# Side-chain replacements in a minibinder against an archaeal DUF5678 protein

The site on this archaeal DUF5678 domain-containing protein mixes nonpolar and charged side chains across helices, strands and loops. A binder must cover the oily groups without burying unpaired charges. All binding conclusions here, structures and outcomes alike, come from computation rather than measurement.

Target sequence: MRCANKYKFLKENGNKVKKMKIEKRFWKDERWAEMHFPELQKRYLGKWIAIVNEKVVAVAEGPETARKVAKEKTGVIQIPVIFVESGQNLY

Starting 88-residue minibinder: QLRKKYEILYRSIRRHLRNLIKIAAEGDENKSEELKKVVREMFKKSAKLLGKDGRKIARKVLSKRLPMSDFMSEEDQKIIKEVVEELA

A model of the two together, with the target as the first chain:
Amino acid sequence: MRCANKYKFLKENGNKVKKMKIEKRFWKDERWAEMHFPELQKRYLGKWIAIVNEKVVAVAEGPETARKVAKEKTGVIQIPVIFVESGQNLY
Amino acid sequence: QLRKKYEILYRSIRRHLRNLIKIAAEGDENKSEELKKVVREMFKKSAKLLGKDGRKIARKVLSKRLPMSDFMSEEDQKIIKEVVEELA
Repeated sequence: MRCANKYKFLKENGNKVKKMKIEKRFWKDERWAEMHFPELQKRYLGKWIAIVNEKVVAVAEGPETARKVAKEKTGVIQIPVIFVESGQNLY
Repeated sequence: QLRKKYEILYRSIRRHLRNLIKIAAEGDENKSEELKKVVREMFKKSAKLLGKDGRKIARKVLSKRLPMSDFMSEEDQKIIKEVVEELA
């Protein structure tokens, strides 16, 4: 797996860390998942999914596995990972 | 009518979650106070819409979403959890 930790370092002891700008792709993929959630529920109920470029690229039993697989497949670091539940359209 | 309130609640919660993610990723030395403010606003709005049920839903959504965000450090999550416990 490529290093997933180049996205952010937080200031802890007075050393300023670099701010991370959230990529427009992340918000686009989040919105895509929200808009298509009923269809995602039908296919992925009870699973964690990762969305890259408006596609489900990983399905897993846990969020870290879904994120890891998606990063390995696409090289994208900022990835929405969502638990698909049966209830209301929760984020 | 009740269904409409739930739709408004979930939209409000999603909006506040997006703000939390943005603050966690892009915030500076005021980040801690900004995170706390957004969490308090989320719970206040949720309670206004659906009372205790609104607060329960907001808590449930936060507990599910915090562990999955690459933008939220352990410290950010701790700050959010502390405010949530204050609002219990």

Every replacement is made in the binder and compared with the baseline, the best design so far. The first baseline is the starting sequence, which has no reliably predicted binding mode.

## Ala25Tyr + Ser73Val

This design underperforms in silico. It adds an aromatic ring to helix 1 and removes a loop hydroxyl, but no dependable pose emerges to explain the loss.

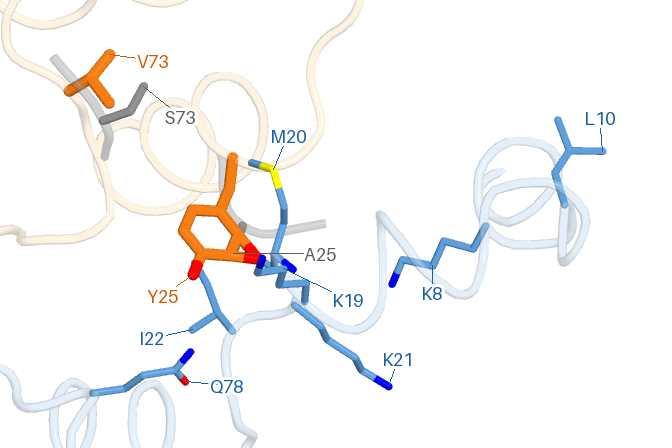
Ala25Tyr + Ser73Val near target Met20, Ile22 and Gln78, with old side chains gray, new ones orange and target residues blue. Only one of the repeated predictions is pictured each time, with dashes for its possible hydrogen bonds; the text counts only contacts that most of the models share.

## Lys64Arg

Predicted affinity falls with Lys64Arg. Helix 3 keeps its positive charge, and the binder's placement stays uncertain.

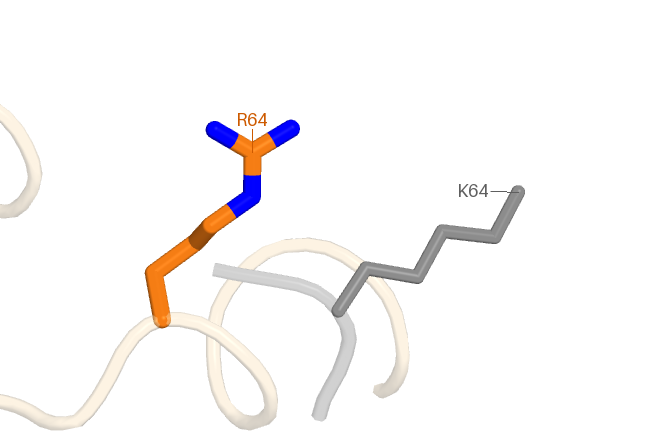
Lys64Arg, with the old binder overlaid on the new pose and no target residue nearby.

## Ala25Ile

Ala25Ile gives a poorer predicted binder. Isoleucine branches close to the backbone and suits helices less than alanine does, though there are no trustworthy contacts to interpret.

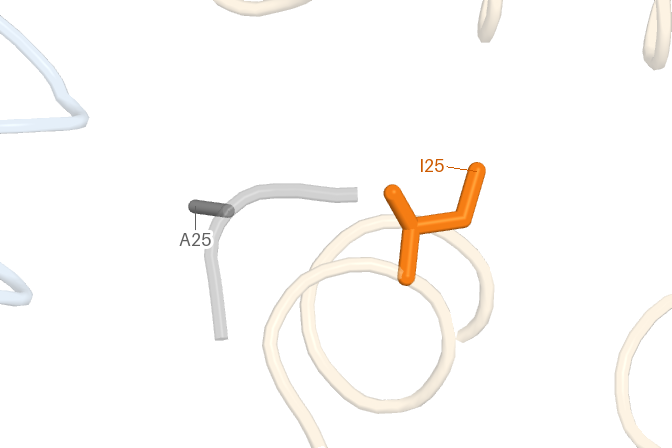
Ala25Ile, with the old binder overlaid on the new pose and no target residue in range.

## Arg65Ile

Arg65Ile leaves predicted affinity essentially unchanged. Trading a charge for a hydrocarbon in helix 3 does not settle the pose.

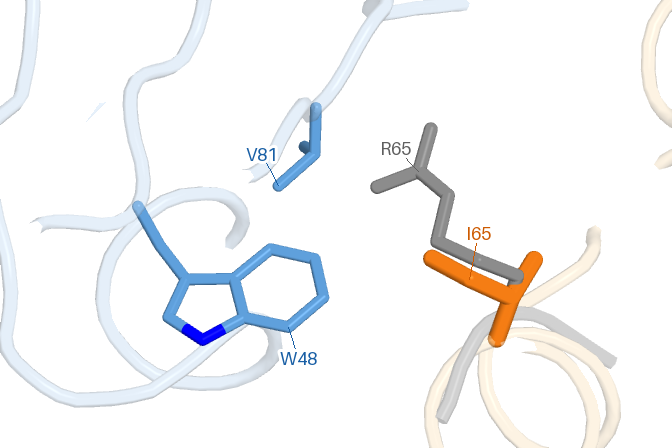
Arg65Ile by target Trp48 and Val81, with the old binder overlaid on the new pose.

## Phe71Leu

The predicted effect of Phe71Leu is neutral. This loop position stays hydrophobic, and docking remains ambiguous.

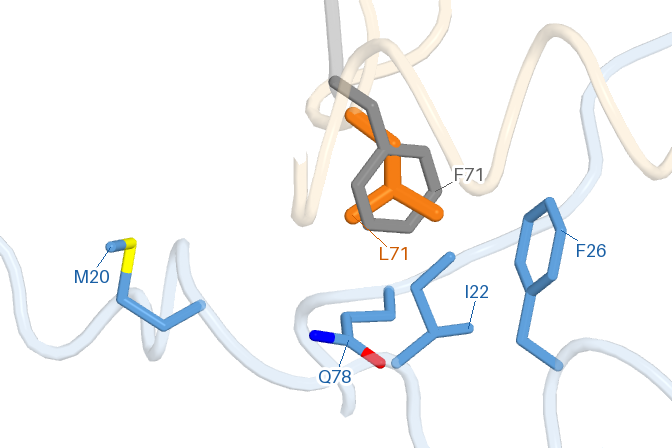
Phe71Leu beside target Met20, Ile22, Phe26 and Gln78.

## Lys31Tyr + Lys64Met

This pair is inferior by the score. Helices 2 and 3 each lose a positive charge, but neither replacement can be singled out, and the pose is still unresolved.

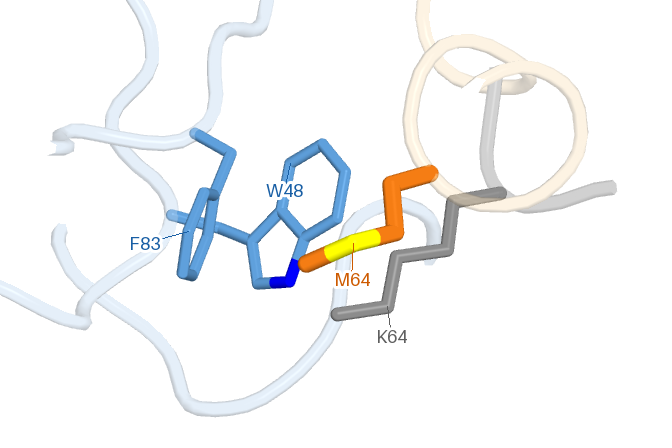
Lys64Met by target Trp48 and Phe83, with the old binder overlaid on the new pose.

## Met68Ser

Met68Ser outperforms the starting design in silico and becomes the baseline. A credible pose now appears. Ser68, in helix 3, rests against target Trp48 and Val81 and hydrogen-bonds to the Val81 backbone, while its own backbone bonds to target Arg67. A short polar side chain plausibly lets the helix approach more closely than methionine allows.

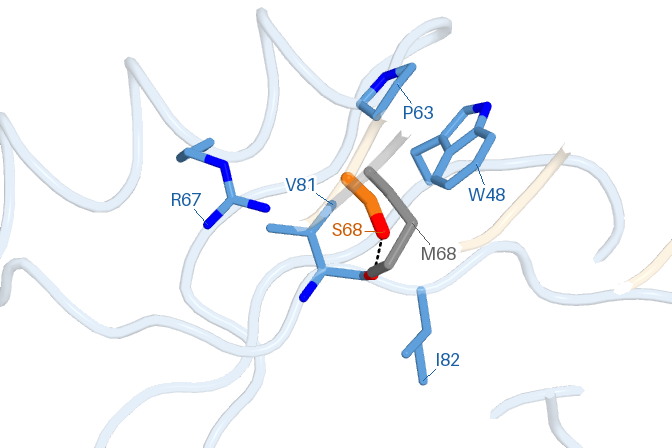
Met68Ser among target Trp48, Pro63, Arg67, Val81 and Ile82.

## Arg18Met + Ser68Gly

The predicted effect is negative, and the pose becomes unreliable. In the baseline, Arg18 of helix 1 lies against target Trp27 and Glu30, where a long, positively tipped chain is a natural partner. Methionine lacks that charge, while glycine removes the Ser68 hydroxyl and loosens helices. Either could be responsible.

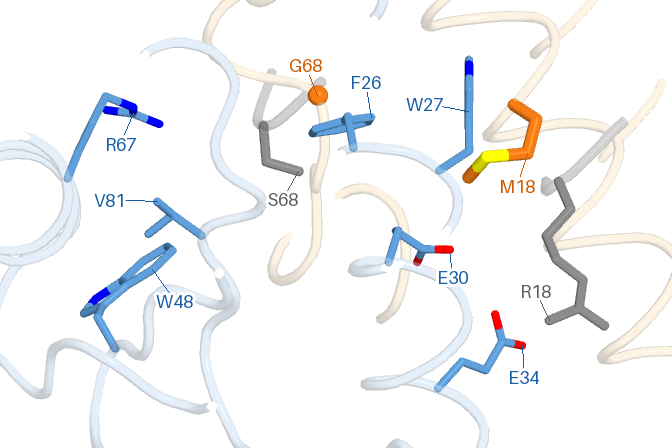
Arg18Met + Ser68Gly with target Trp27, Glu30, Trp48 and Val81.

## Ile21Phe + Ser68Trp

Predicted affinity falls sharply, and no clear binding mode survives. Ile21 of helix 1 had nestled against target Phe26 and Trp27, and Ser68 against Trp48 and Val81. Larger rings may crowd either site, although their effects cannot be separated.

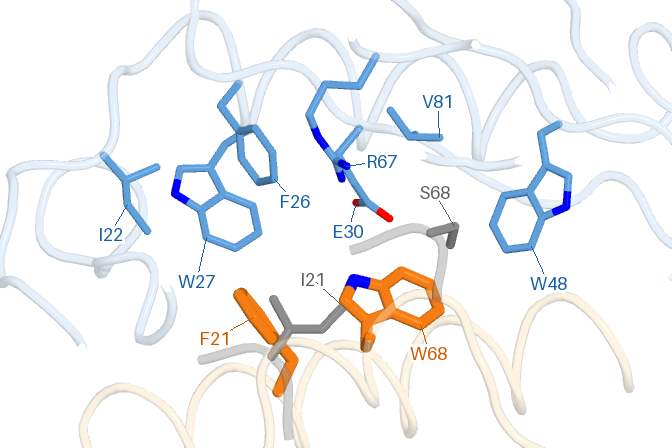
Ile21Phe + Ser68Trp near target Phe26, Trp27, Trp48 and Val81.

## Asp28Trp + Asp70Arg

This design is a poorer predicted binder, with no settled pose. Of the two loop aspartates, Asp28 only grazes target Lys19, whereas Asp70 forms salt bridges with target Arg67 and Lys71. Charge reversal at 70 probably brings repulsion, but Trp28 may also contribute.

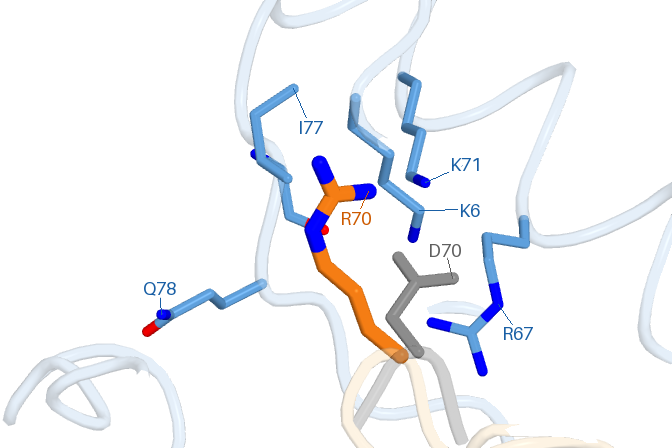
Asp70Arg near target Arg67 and Lys71, with the variant overlaid on the earlier pose.

## Ala25Ile with Ser68 present

On this baseline, Ala25Ile underperforms by a wide margin in silico. Ala25 touches target Ile22 and shares a backbone-to-backbone hydrogen bond with target Met20. With isoleucine the pose loses definition, perhaps because branching obstructs that close approach.

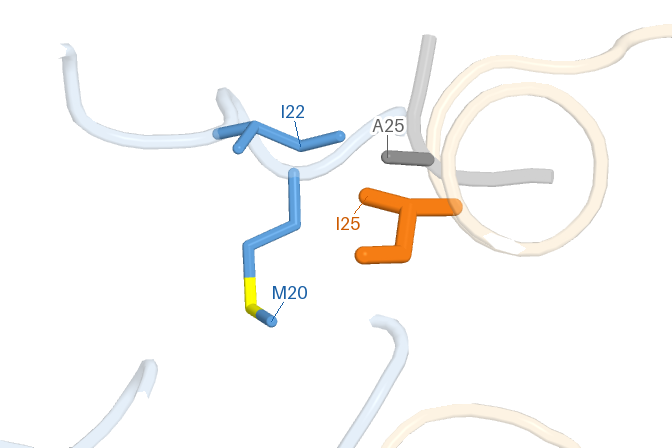
Ala25Ile next to target Met20 and Ile22.

## Arg14Phe + Lys60Arg

Predicted affinity rises substantially, and both replacements join Ser68 in the baseline. Arg14 of helix 1 had formed a salt bridge with target Glu34 and a hydrogen bond to the target Leu90 backbone. Phe14 instead packs against target Ala33, Glu34, Phe37 and Ile82, a mostly nonpolar patch suited to an aromatic ring. In helix 3, Arg60 retains the lysine's salt bridge with target Glu85 and adds packing against it.

The pose also shifts. Binder Tyr6, Glu7 and Tyr10 gain contact with target Gly87, Pro38 and Phe37, respectively, while Tyr10 leaves target Asn89 and binder Arg65 leaves target Tyr91. Better nonpolar burial is a plausible explanation, but neither replacement is tested alone.

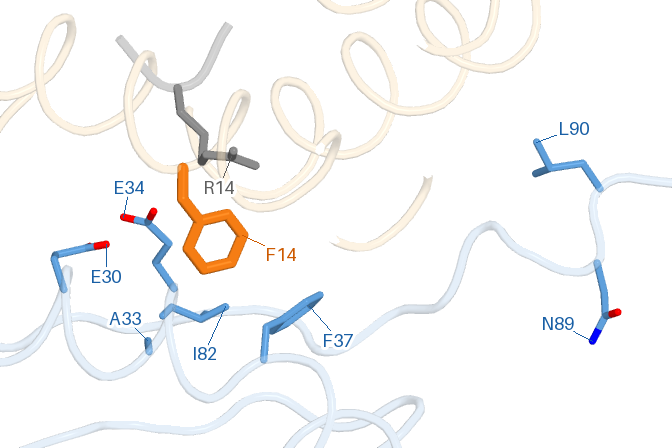
Arg14Phe among target Ala33, Glu34, Phe37 and Ile82.

## Phe71Leu with Phe14, Arg60 and Ser68 present

Phe71Leu is level with the baseline by the score and is not retained. Leucine preserves the ring's contacts with target Ile22, Phe26 and Gln78 but loses Met20, while binder Arg11 picks up target Met35. Aromaticity appears dispensable here.

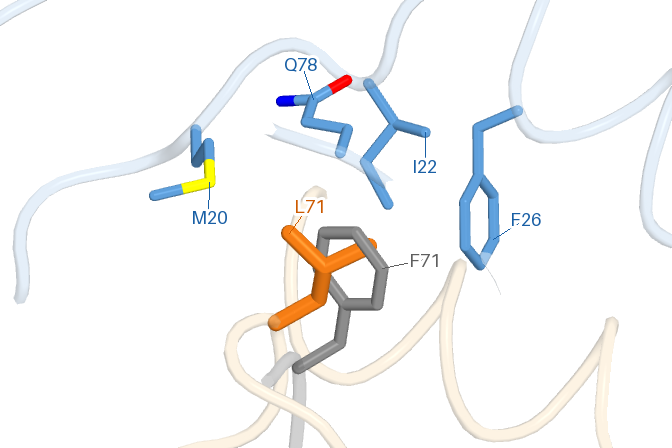
Phe71Leu facing target Met20, Ile22, Phe26 and Gln78.

## Lys64Arg with Phe14, Arg60 and Ser68 present

Lys64Arg gives a much poorer predicted binder. Lysine lies against target Trp48 and Phe83, aromatic surfaces that suit its hydrocarbon stem and positive tip. Arginine reaches only Phe83. Losing Trp48 may matter, though one contact hardly accounts for so large a drop.

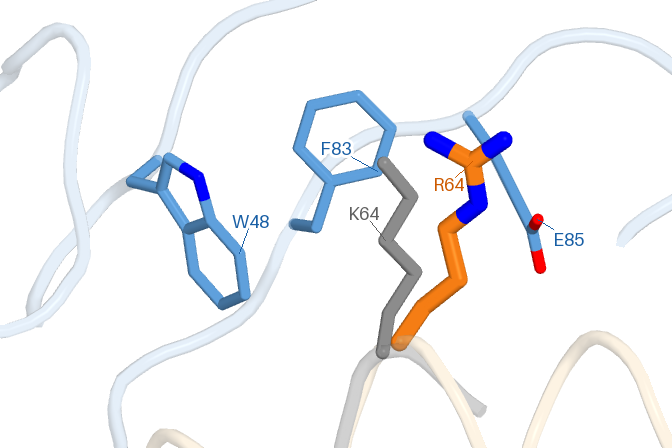
Lys64Arg near target Trp48, Phe83 and Glu85.

## Glu7Gln + Lys64Arg

This pair matches the baseline in silico and is set aside. Gln7 in helix 1 touches target Pro38 as glutamate did. Here Arg64 keeps both target rings and adds a salt bridge to target Glu85, and binder Arg11 meets target Met35. Arginine's cost may depend on how it settles, but the contacts do not show why a change at position 7 would influence that.

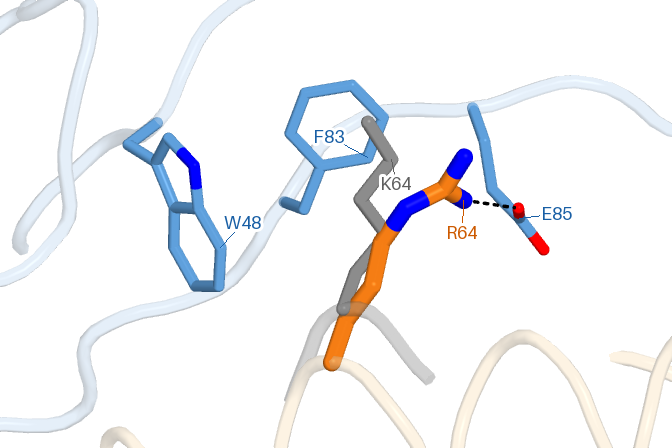
Lys64Arg alongside target Trp48, Phe83 and Glu85.

## Ala25Gln

Predicted affinity holds steady with Ala25Gln, so alanine stays. Glutamine still touches target Ile22 and hydrogen-bonds to the Met20 backbone. Binder Tyr10 and Arg11 add contacts with target Ser86 and Met35. Position 25 thus accepts a longer side chain, suggesting that bulk near the backbone hindered isoleucine, and possibly tyrosine.

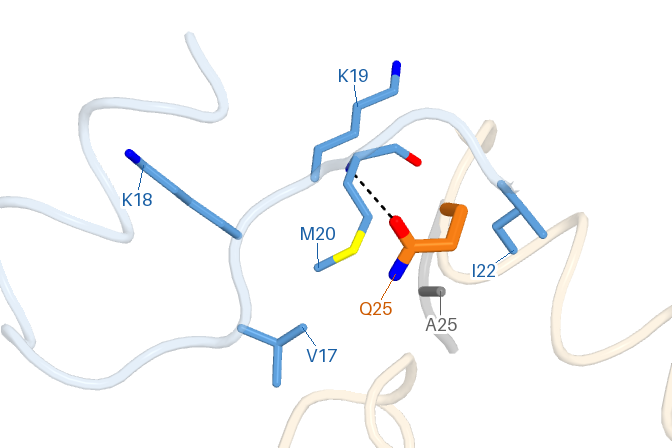
Ala25Gln by target Lys19, Met20 and Ile22.

## Lys5Arg

The predicted effect of Lys5Arg is negligible, and the baseline stands. Neither side chain at this helix 1 position makes a persistent target contact.

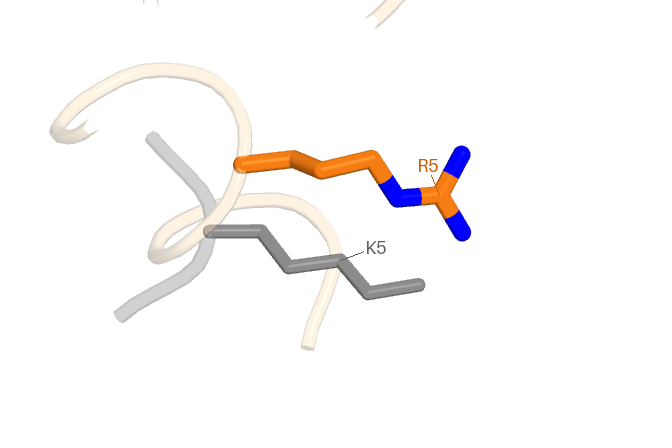
Lys5Arg, with no target residue close enough to draw.

## Lys64Arg + Phe71Leu

This combination ties with the baseline by the score and is not adopted. Arg64 keeps the lysine's contacts with target Trp48 and Phe83 and pairs with Glu85, while Leu71 gives up only Met20. Binder Arg11 gains target Met35, and binder Asp70 bridges to target Lys71. Again, arginine seems tolerated when the Trp48 contact persists.

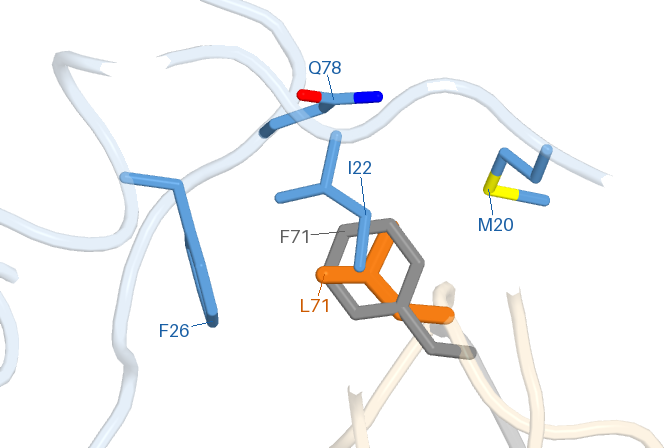
Phe71Leu with target Met20, Ile22, Phe26 and Gln78.

## The best design and what the target favors

The best design carries Arg14Phe + Lys60Arg + Met68Ser. It is a far better predicted binder than the start, with a confidently modelled interface.

Final sequence: QLRKKYEILYRSIFRHLRNLIKIAAEGDENKSEELKKVVREMFKKSAKLLGKDGRKIARRVLSKRLPSSDFMSEEDQKIIKEVVEELA

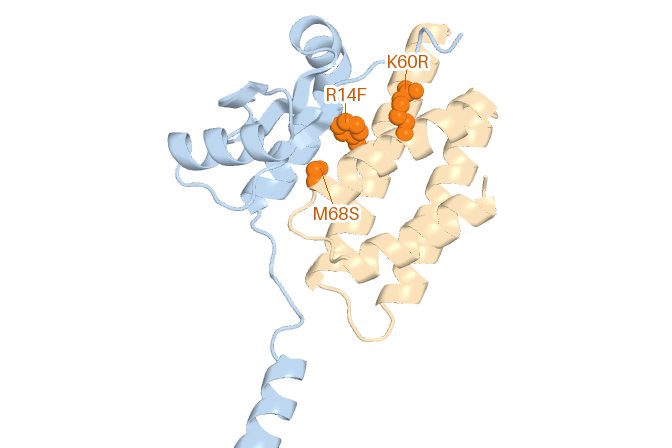
The final complex, with the target pale blue, the binder pale orange and replaced side chains as orange spheres.

Along helix 1, the predictions favor nonpolar packing flanked by positive charges. Phe14 covers the target patch around Phe37 and Ile82, Ile21 meets target Phe26 and Trp27, and Arg11 and Arg18 pair with target Glu34. Tyr6 and Tyr10 hydrogen-bond to the target Gly87 backbone. Position 25 accepts alanine or glutamine beside target Met20.

In helix 3, they favor a small serine at 68 and lysine at 64, both against target Trp48, with Arg60 facing target Glu85. Arg65 pairs with target Glu30 and bonds to the Val81 backbone in the final model. The following loop supplies an acid at 70 for target Arg67, and phenylalanine or leucine at 71 for target Ile22 and Phe26.

The predictions disfavor isoleucine at 25, methionine at 68 and arginine at 64 as a lone replacement. On weaker evidence from paired replacements, they also argue against large rings at 21 or 68, glycine at 68, loss of charge at 18 and a positive charge at 70.